A minibinder against a DUF2203 protein, swap by swap

The starting design is a 74-residue helical minibinder that lays its first and third helices against a DUF2203 domain-containing protein from a Halobacteriovoraceae bacterium.

The target sequence: MELNVHNIYHLNHEKKFTEDEAYELVNLLHAITPKTRNKINSLNTQLENHKFDNTRSEEIQNELNTLIHKWSEKVRRLGGIPLALYKVRIPAEQGYYIWEFPKADIEFFS

The starting binder: SSLSRRAELALEYIREMAEDVIEEYDNKELVREFAEALKKIAEKVKRDGGMSVKEVMKLVKEAVRRLEKIYRRR

Along the binder's first helix, Arg5 reaches a target loop, Leu9 rests against the target's Leu25 and Leu28, and Tyr13 meets its Leu28 and Ala31. Farther along, acidic side chains pair with target lysines. From the third helix, the binder's Val53 touches the target's Glu24 and Leu28, and Met57 touches its Ala31. Both chains have a Glu24, so keep the two apart.

All structures and effects here come from computation, and none from experiment. Each mutant is built on, and compared with, the working design, meaning the best so far. Swaps always refer to binder residues.

Q: I'm worried R5L might wreck binding. Should I be?

A: Yes, binding is predicted to worsen. Near the start of the first helix, Arg5 forms a salt bridge with the target's Glu21, hydrogen-bonds to the backbone of its Lys16, and lies against its Lys15 and Phe17. Leucine still touches Phe17 and Glu21 but can make neither polar bond, which plausibly explains the cost in this design. Arg5 stays.

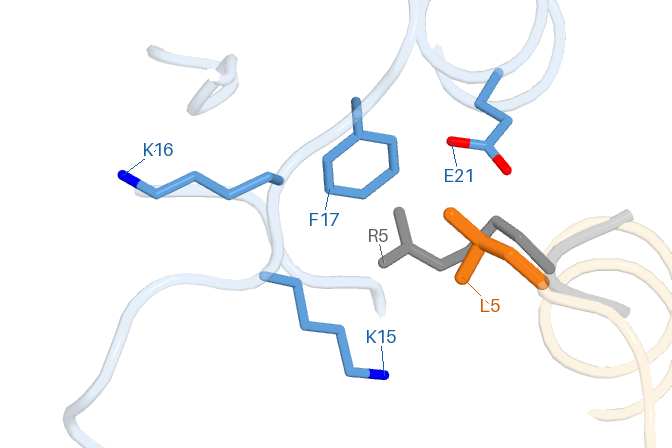
R5L beside the target's Lys15, Lys16, Phe17 and Glu21, with the old side chain gray, the new one orange and target residues blue. The close-ups each come from a single predicted structure, whose polar contacts are dashed; only those that persist from model to model count as bonds in the text.

Q: Does R5L+R65A make this a better binder?

A: No, a worse one by prediction. Leu5 gives up the same polar bonds. Position 65, on the third helix, has no lasting contact with the target as arginine or alanine, so it offers no obvious compensation. Neither swap is kept.

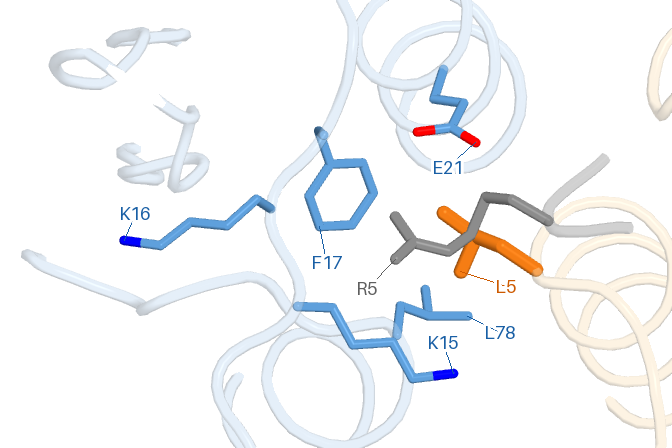
R5L with the target's Lys15, Lys16, Phe17 and Glu21.

Q: What is your best estimate: does F34M+V53T strengthen, weaken or preserve binding?

A: It strengthens it greatly, by this estimate, and becomes the working design. Threonine is about valine's size but carries a hydroxyl. Thr53 keeps the backbone hydrogen bond to the target's Glu24 and the contact with its Leu28, while adding hydrogen bonds to Glu24, including its backbone, and to Asn27. The first helix adjusts too: the binder's Leu9 gains the target's Phe17 and Tyr13 gains its Ile32, while the binder's Glu16 loses Ile32 and its salt bridge to Lys74.

Position 34, on the second helix, makes no steady target contact before or after. The new hydrogen bonds are an attractive explanation, but the swaps arrive together, so neither can claim the gain alone.

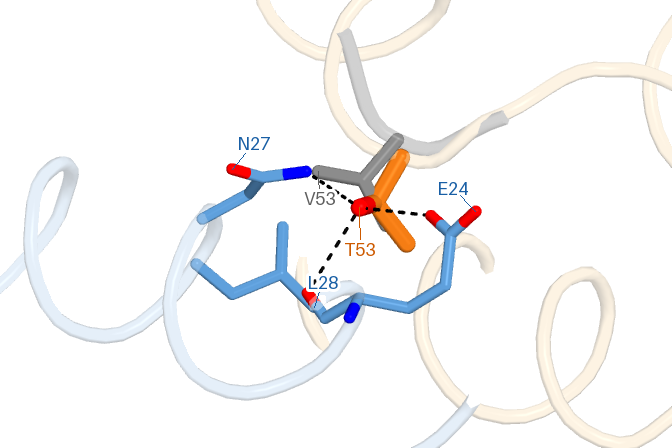
V53T among the target's Glu24, Asn27 and Leu28.

Q: Is the E16I mutant likely to gain or lose affinity?

A: It is predicted to gain. Midway along the first helix, Glu16 at this point touches the target's Lys74 and pairs with its Arg77. Isoleucine gives up the salt bridge but nestles against Lys74, Arg77 and Leu78. Lysine and arginine have long hydrocarbon stems, so this charged-looking patch probably rewards a nonpolar partner. Ile16 joins the working design.

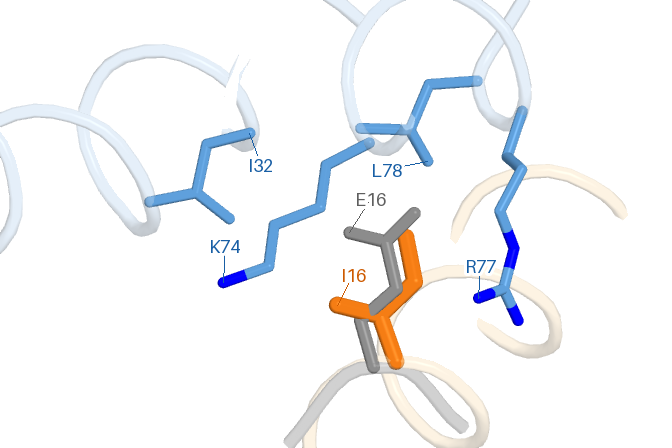
E16I with the target's Ile32, Lys74, Arg77 and Leu78.

Q: Does L9F+I16L impair binding?

A: Yes, severely, in the prediction. Leu9 sits among the target's Phe17, Glu24, Leu25 and Leu78. Phenylalanine loses Leu25 and Leu78 and meets Lys15, Glu21 and Leu28 instead, while the binder's Arg5 slips off Phe17. Leu16 keeps the same neighbours as isoleucine. A ring too bulky for leucine's place is a reasonable suspect, though the swaps are not separated. Both are dropped.

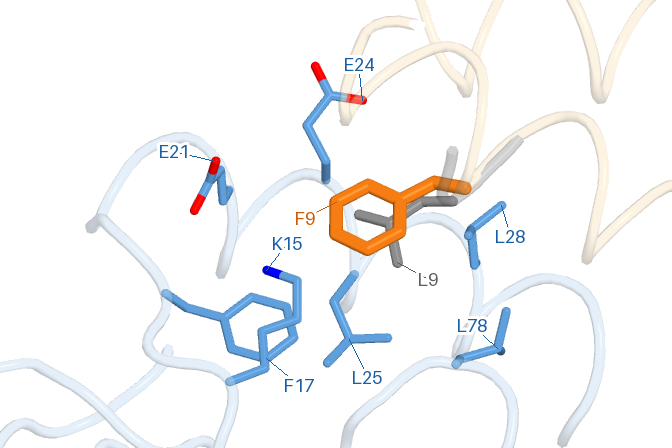
L9F with the target's Phe17, Glu24, Leu25, Leu28 and Leu78.

Q: Would E24D tighten or loosen the grip on the target?

A: Neither, the model suggests. At the far end of the first helix, the binder's Glu24 pairs with the target's Lys35. The shorter aspartate keeps that salt bridge and adds one to Lys39, with no evident benefit. Either acid seems to serve, and glutamate stays.

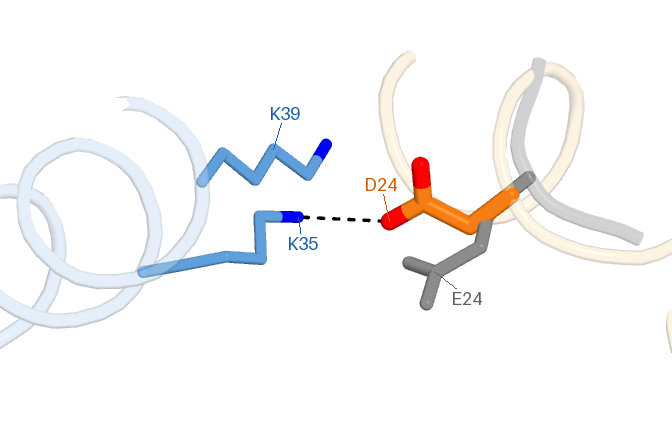
E24D near the target's Lys35 and Lys39.

Q: I'm worried about what T53H might do to binding. Should I be?

A: Yes, predicted binding falls sharply. Histidine still touches the target's Glu24 and Leu28, but the hydrogen bonds to Glu24 and Asn27 vanish and the binder shifts its pose. Histidine can form hydrogen bonds, so polarity alone appears insufficient: its ring is probably too large to put a polar atom where threonine does. Thr53 remains.

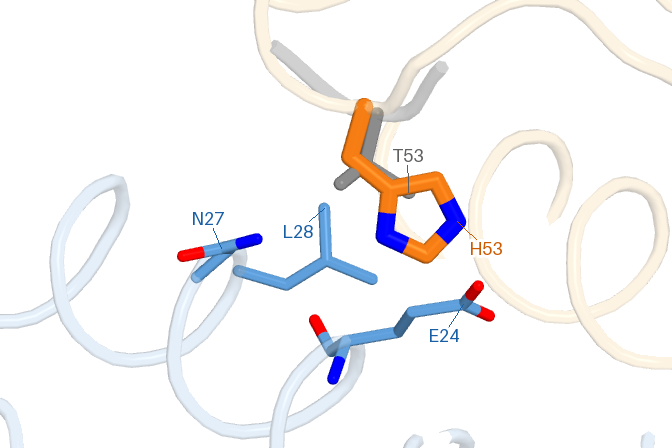
T53H with the target's Glu24, Asn27 and Leu28, the old binder laid onto the new pose.

Q: Does D20T+T53M make a better binder?

A: No, a much worse one, as modelled. On the first helix, Asp20 has a salt bridge to the target's Lys74, which threonine only grazes. Met53 retains contact with the target's Glu24 and Leu28 but none of the hydrogen bonds, and the binder's Leu9 loses the target's Phe17 and Leu25. The pattern at 53 resembles histidine's, though the lost salt bridge may also contribute. Neither swap carries forward.

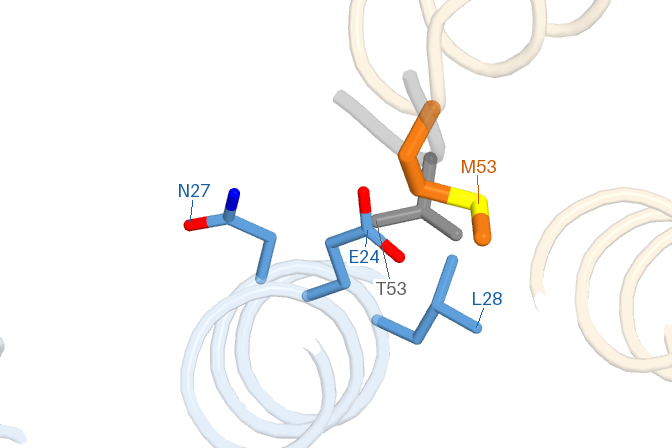
T53M with the target's Glu24, Asn27 and Leu28.

Q: By your best estimate, does E12K strengthen, weaken or preserve binding?

A: It preserves it, by this estimate. Glu12, on the first helix, leans against the target's Arg77 and Leu78 and forms a salt bridge with the arginine. Lysine hardly reaches either, and the binder's Leu9 also loses Leu78. That even a charge reversal is tolerated suggests this salt bridge contributes little. Without a gain, Glu12 stays.

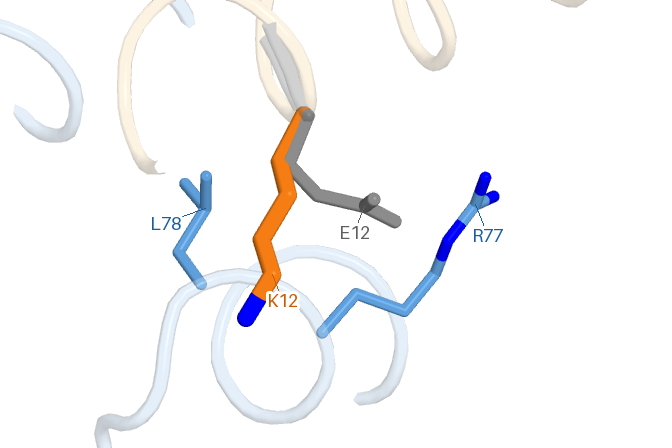
E12K beside the target's Arg77 and Leu78.

Q: Assess whether E24D+E43Q is likely to gain or lose affinity.

A: Likely neither; predicted affinity holds. The binder's Asp24 again pairs with the target's Lys35, this time without Lys39. Position 43, on the second helix, stays clear of the target whether charged or neutral. The working design is unchanged.

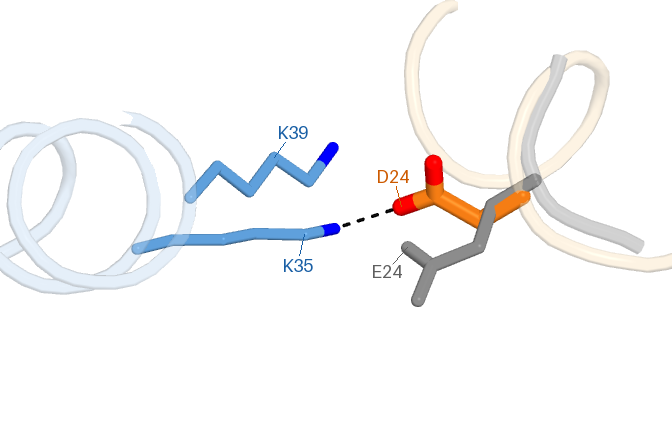
E24D with the target's Lys35 and Lys39.

Q: Does M17Q impair binding?

A: No, modelled binding is left intact. Met17, on the first helix, has no steady target contact, and glutamine merely brushes the target's Ile32. Little at the interface seems to depend on this side chain, and methionine is retained.

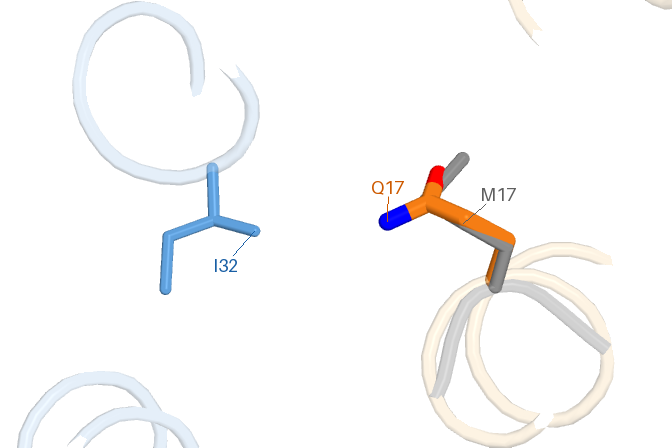
M17Q near the target's Ile32.

Q: Would R15V tighten or loosen the grip?

A: Loosen it considerably, in the prediction. Arginine and valine alike only skim the target's Arg77 from the first helix, so local contacts do not explain this. Elsewhere, the binder's Thr53 loses its backbone-involving hydrogen bonds with the target's Glu24, Leu9 loses that residue too, and Tyr71 picks up the target's Lys35. Valine is a poor helix former and may alter how the binder sits, but that is conjecture. Arg15 stays.

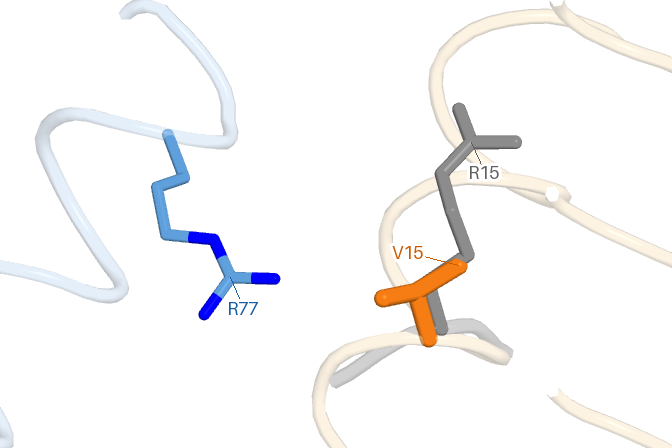
R15V beside the target's Arg77.

Q: Should I worry that T53W might wreck binding?

A: Yes, a large loss is predicted. Tryptophan touches the target's Leu28 but loses its Glu24 and Asn27, hydrogen bonds included. The binder's Leu9 also comes off the target's Glu24 and Leu25, and Met57 off its Ala31. The big ring probably props the surfaces apart where a small residue lets them close. The swap is discarded.

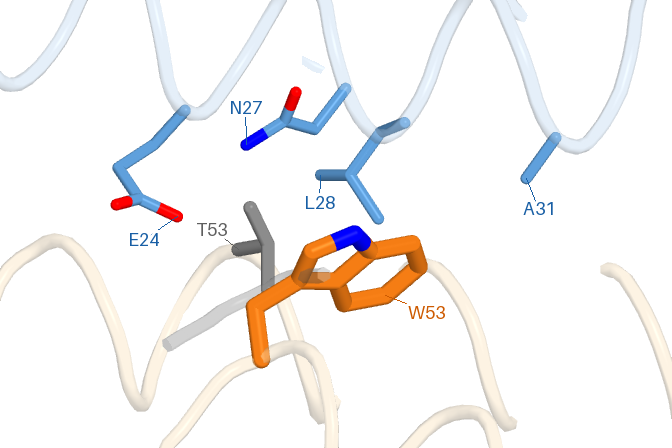
T53W with the target's Glu24, Asn27, Leu28 and Ala31.

Q: Does I16E+M57K make this a better binder?

A: No, it is computed to be far worse. Glu16 regains its salt bridge to the target's Arg77 but loses Leu78, and the binder's Glu19 loses its own bridge to Arg77. On the third helix, Lys57 touches the target's Ala31 as methionine does, bringing a charge to a nonpolar spot. We already know isoleucine outperforms glutamate at 16 in the model; lysine's share of the loss is uncertain. Both swaps are set aside.

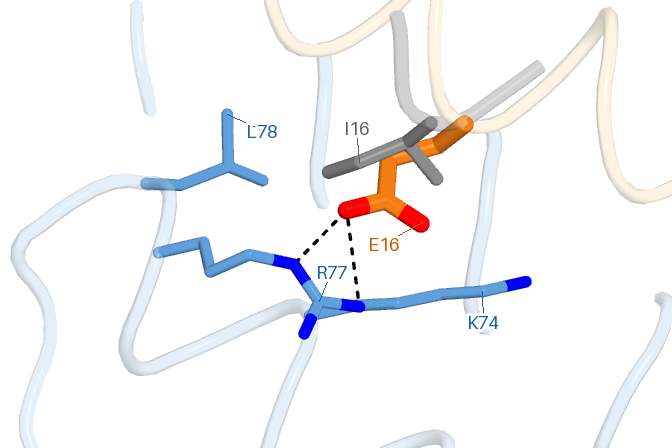
I16E with the target's Lys74, Arg77 and Leu78.

Q: Could you estimate whether R15Q strengthens, weakens or preserves binding?

A: It preserves it, by this estimate. Glutamine, like arginine, has only a glancing contact with the target's Arg77. The positive charge therefore looks dispensable, and valine's trouble more likely comes from its shape or nonpolar character. The working design keeps Arg15.

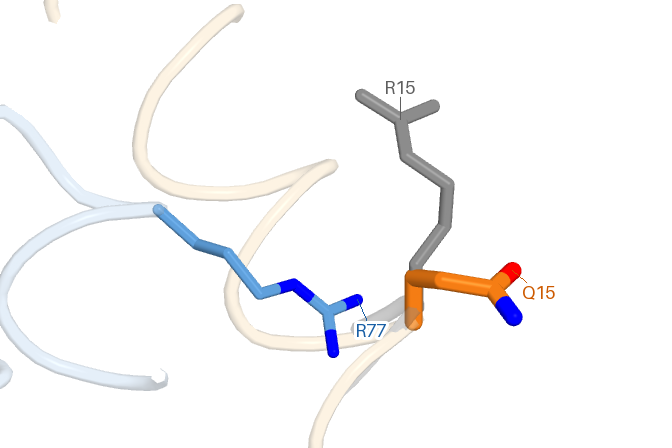
R15Q beside the target's Arg77.

Q: Is R5L+K54A likely to gain or lose affinity?

A: Neither; affinity is expected to hold. Leu5 again touches the target's Phe17 and Glu21 without arginine's polar bonds. Position 54, on the third helix, lies just at the edge of the target's Glu24 and Asn27 with either residue. R5L carried a predicted cost in the starting design, so perhaps the improved interface depends less on Arg5, although K54A could be compensating. Neither is adopted.

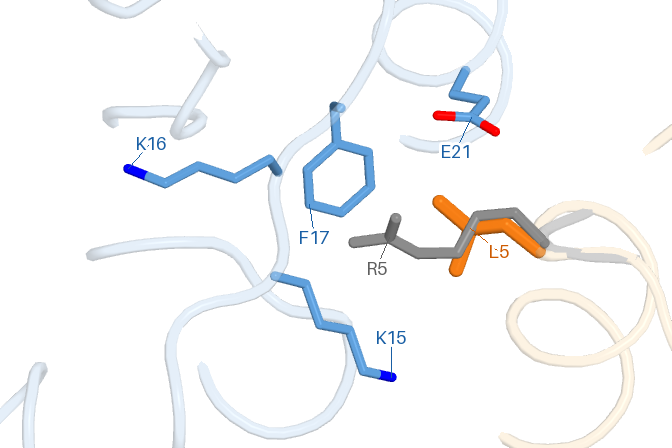
R5L with the target's Lys15, Lys16, Phe17 and Glu21.

Q: Does R5L+Y13F impair binding?

A: No, predicted binding is about the same. Leu5 lies against the target's Lys15, Phe17 and Glu21. On the first helix, Phe13 covers the target's Leu28, Ala31 and Ile32 just as tyrosine does, suggesting that the ring matters more than the hydroxyl. The working design stands.

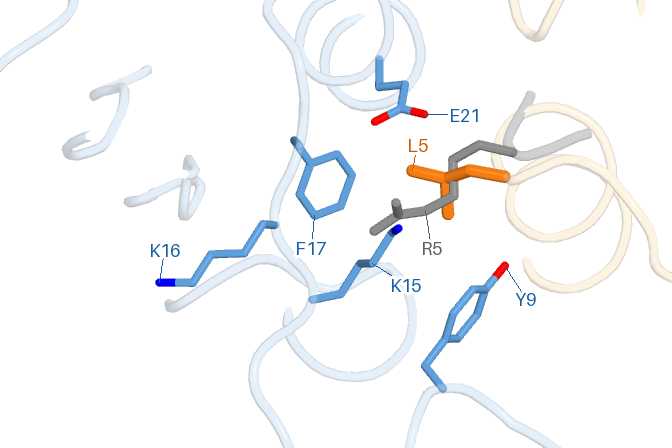
R5L with the target's Tyr9, Lys15, Lys16, Phe17 and Glu21.

Q: Would R5L+R6K tighten or loosen the grip?

A: Likely neither, according to the model. Leu5 forgoes the salt bridge to the target's Glu21, and its neighbour Lys6 touches the target's Glu24 without the bridge Arg6 makes. R5L now passes with different partners, which supports the idea that this end's polar bonds matter less than they did in the starting design. With nothing gained, both arginines remain.

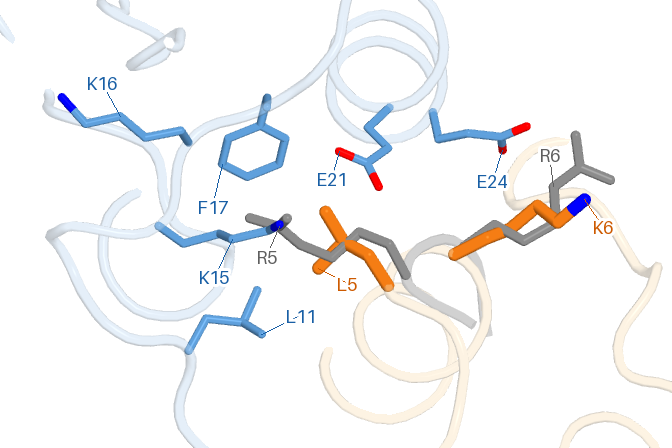
R5L+R6K with the target's Lys15, Lys16, Phe17, Glu21 and Glu24.

Q: I'm worried E12P+E23D might wreck binding. Should I be?

A: Yes, binding is predicted to worsen. Asp23 keeps glutamate's salt bridge to the target's Lys70, whereas Pro12 loses the bridge to Arg77 and scarcely meets Arg77 or Leu78. The binder's Arg5 and Leu9 also leave the target's Phe17. Lysine at 12 loses the same bridge harmlessly, so proline's tendency to disrupt a helix is the likelier cause, though it is not tested alone. Neither swap is kept.

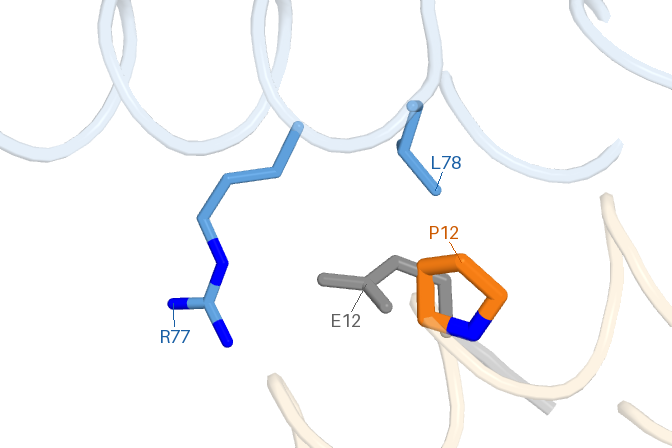
E12P beside the target's Arg77 and Leu78.

The best design overall is thus F34M+V53T+E16I, predicted to bind far better than the start, with a confidently modelled interface.

Its sequence: SSLSRRAELALEYIRIMAEDVIEEYDNKELVREMAEALKKIAEKVKRDGGMSTKEVMKLVKEAVRRLEKIYRRR

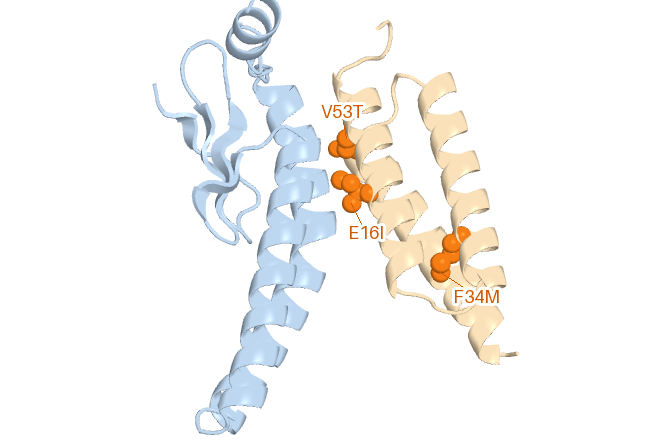
The whole final complex, with the target pale blue, the binder pale orange and side chains that differ from the start as orange spheres.

What does this target want from a binder? The predictions favor a small hydrogen-bonding residue at binder position 53, where threonine engages the target's Glu24 and Asn27 while resting on its Leu28. They favor isoleucine over glutamate at 16, against the target's Lys74, Arg77 and Leu78. The best design completes this nonpolar contact with leucine at 9, an aromatic ring at 13 and methionine at 57, though these are only changed alongside other swaps.

The charged positions look more forgiving. The binder's 24 takes either acid, 12 accepts lysine and 15 accepts glutamine, while Arg5 helps the starting design but appears replaceable later. The predictions argue against large side chains at 53 and valine at 15 and, less certainly, against phenylalanine at 9 and proline within the first helix.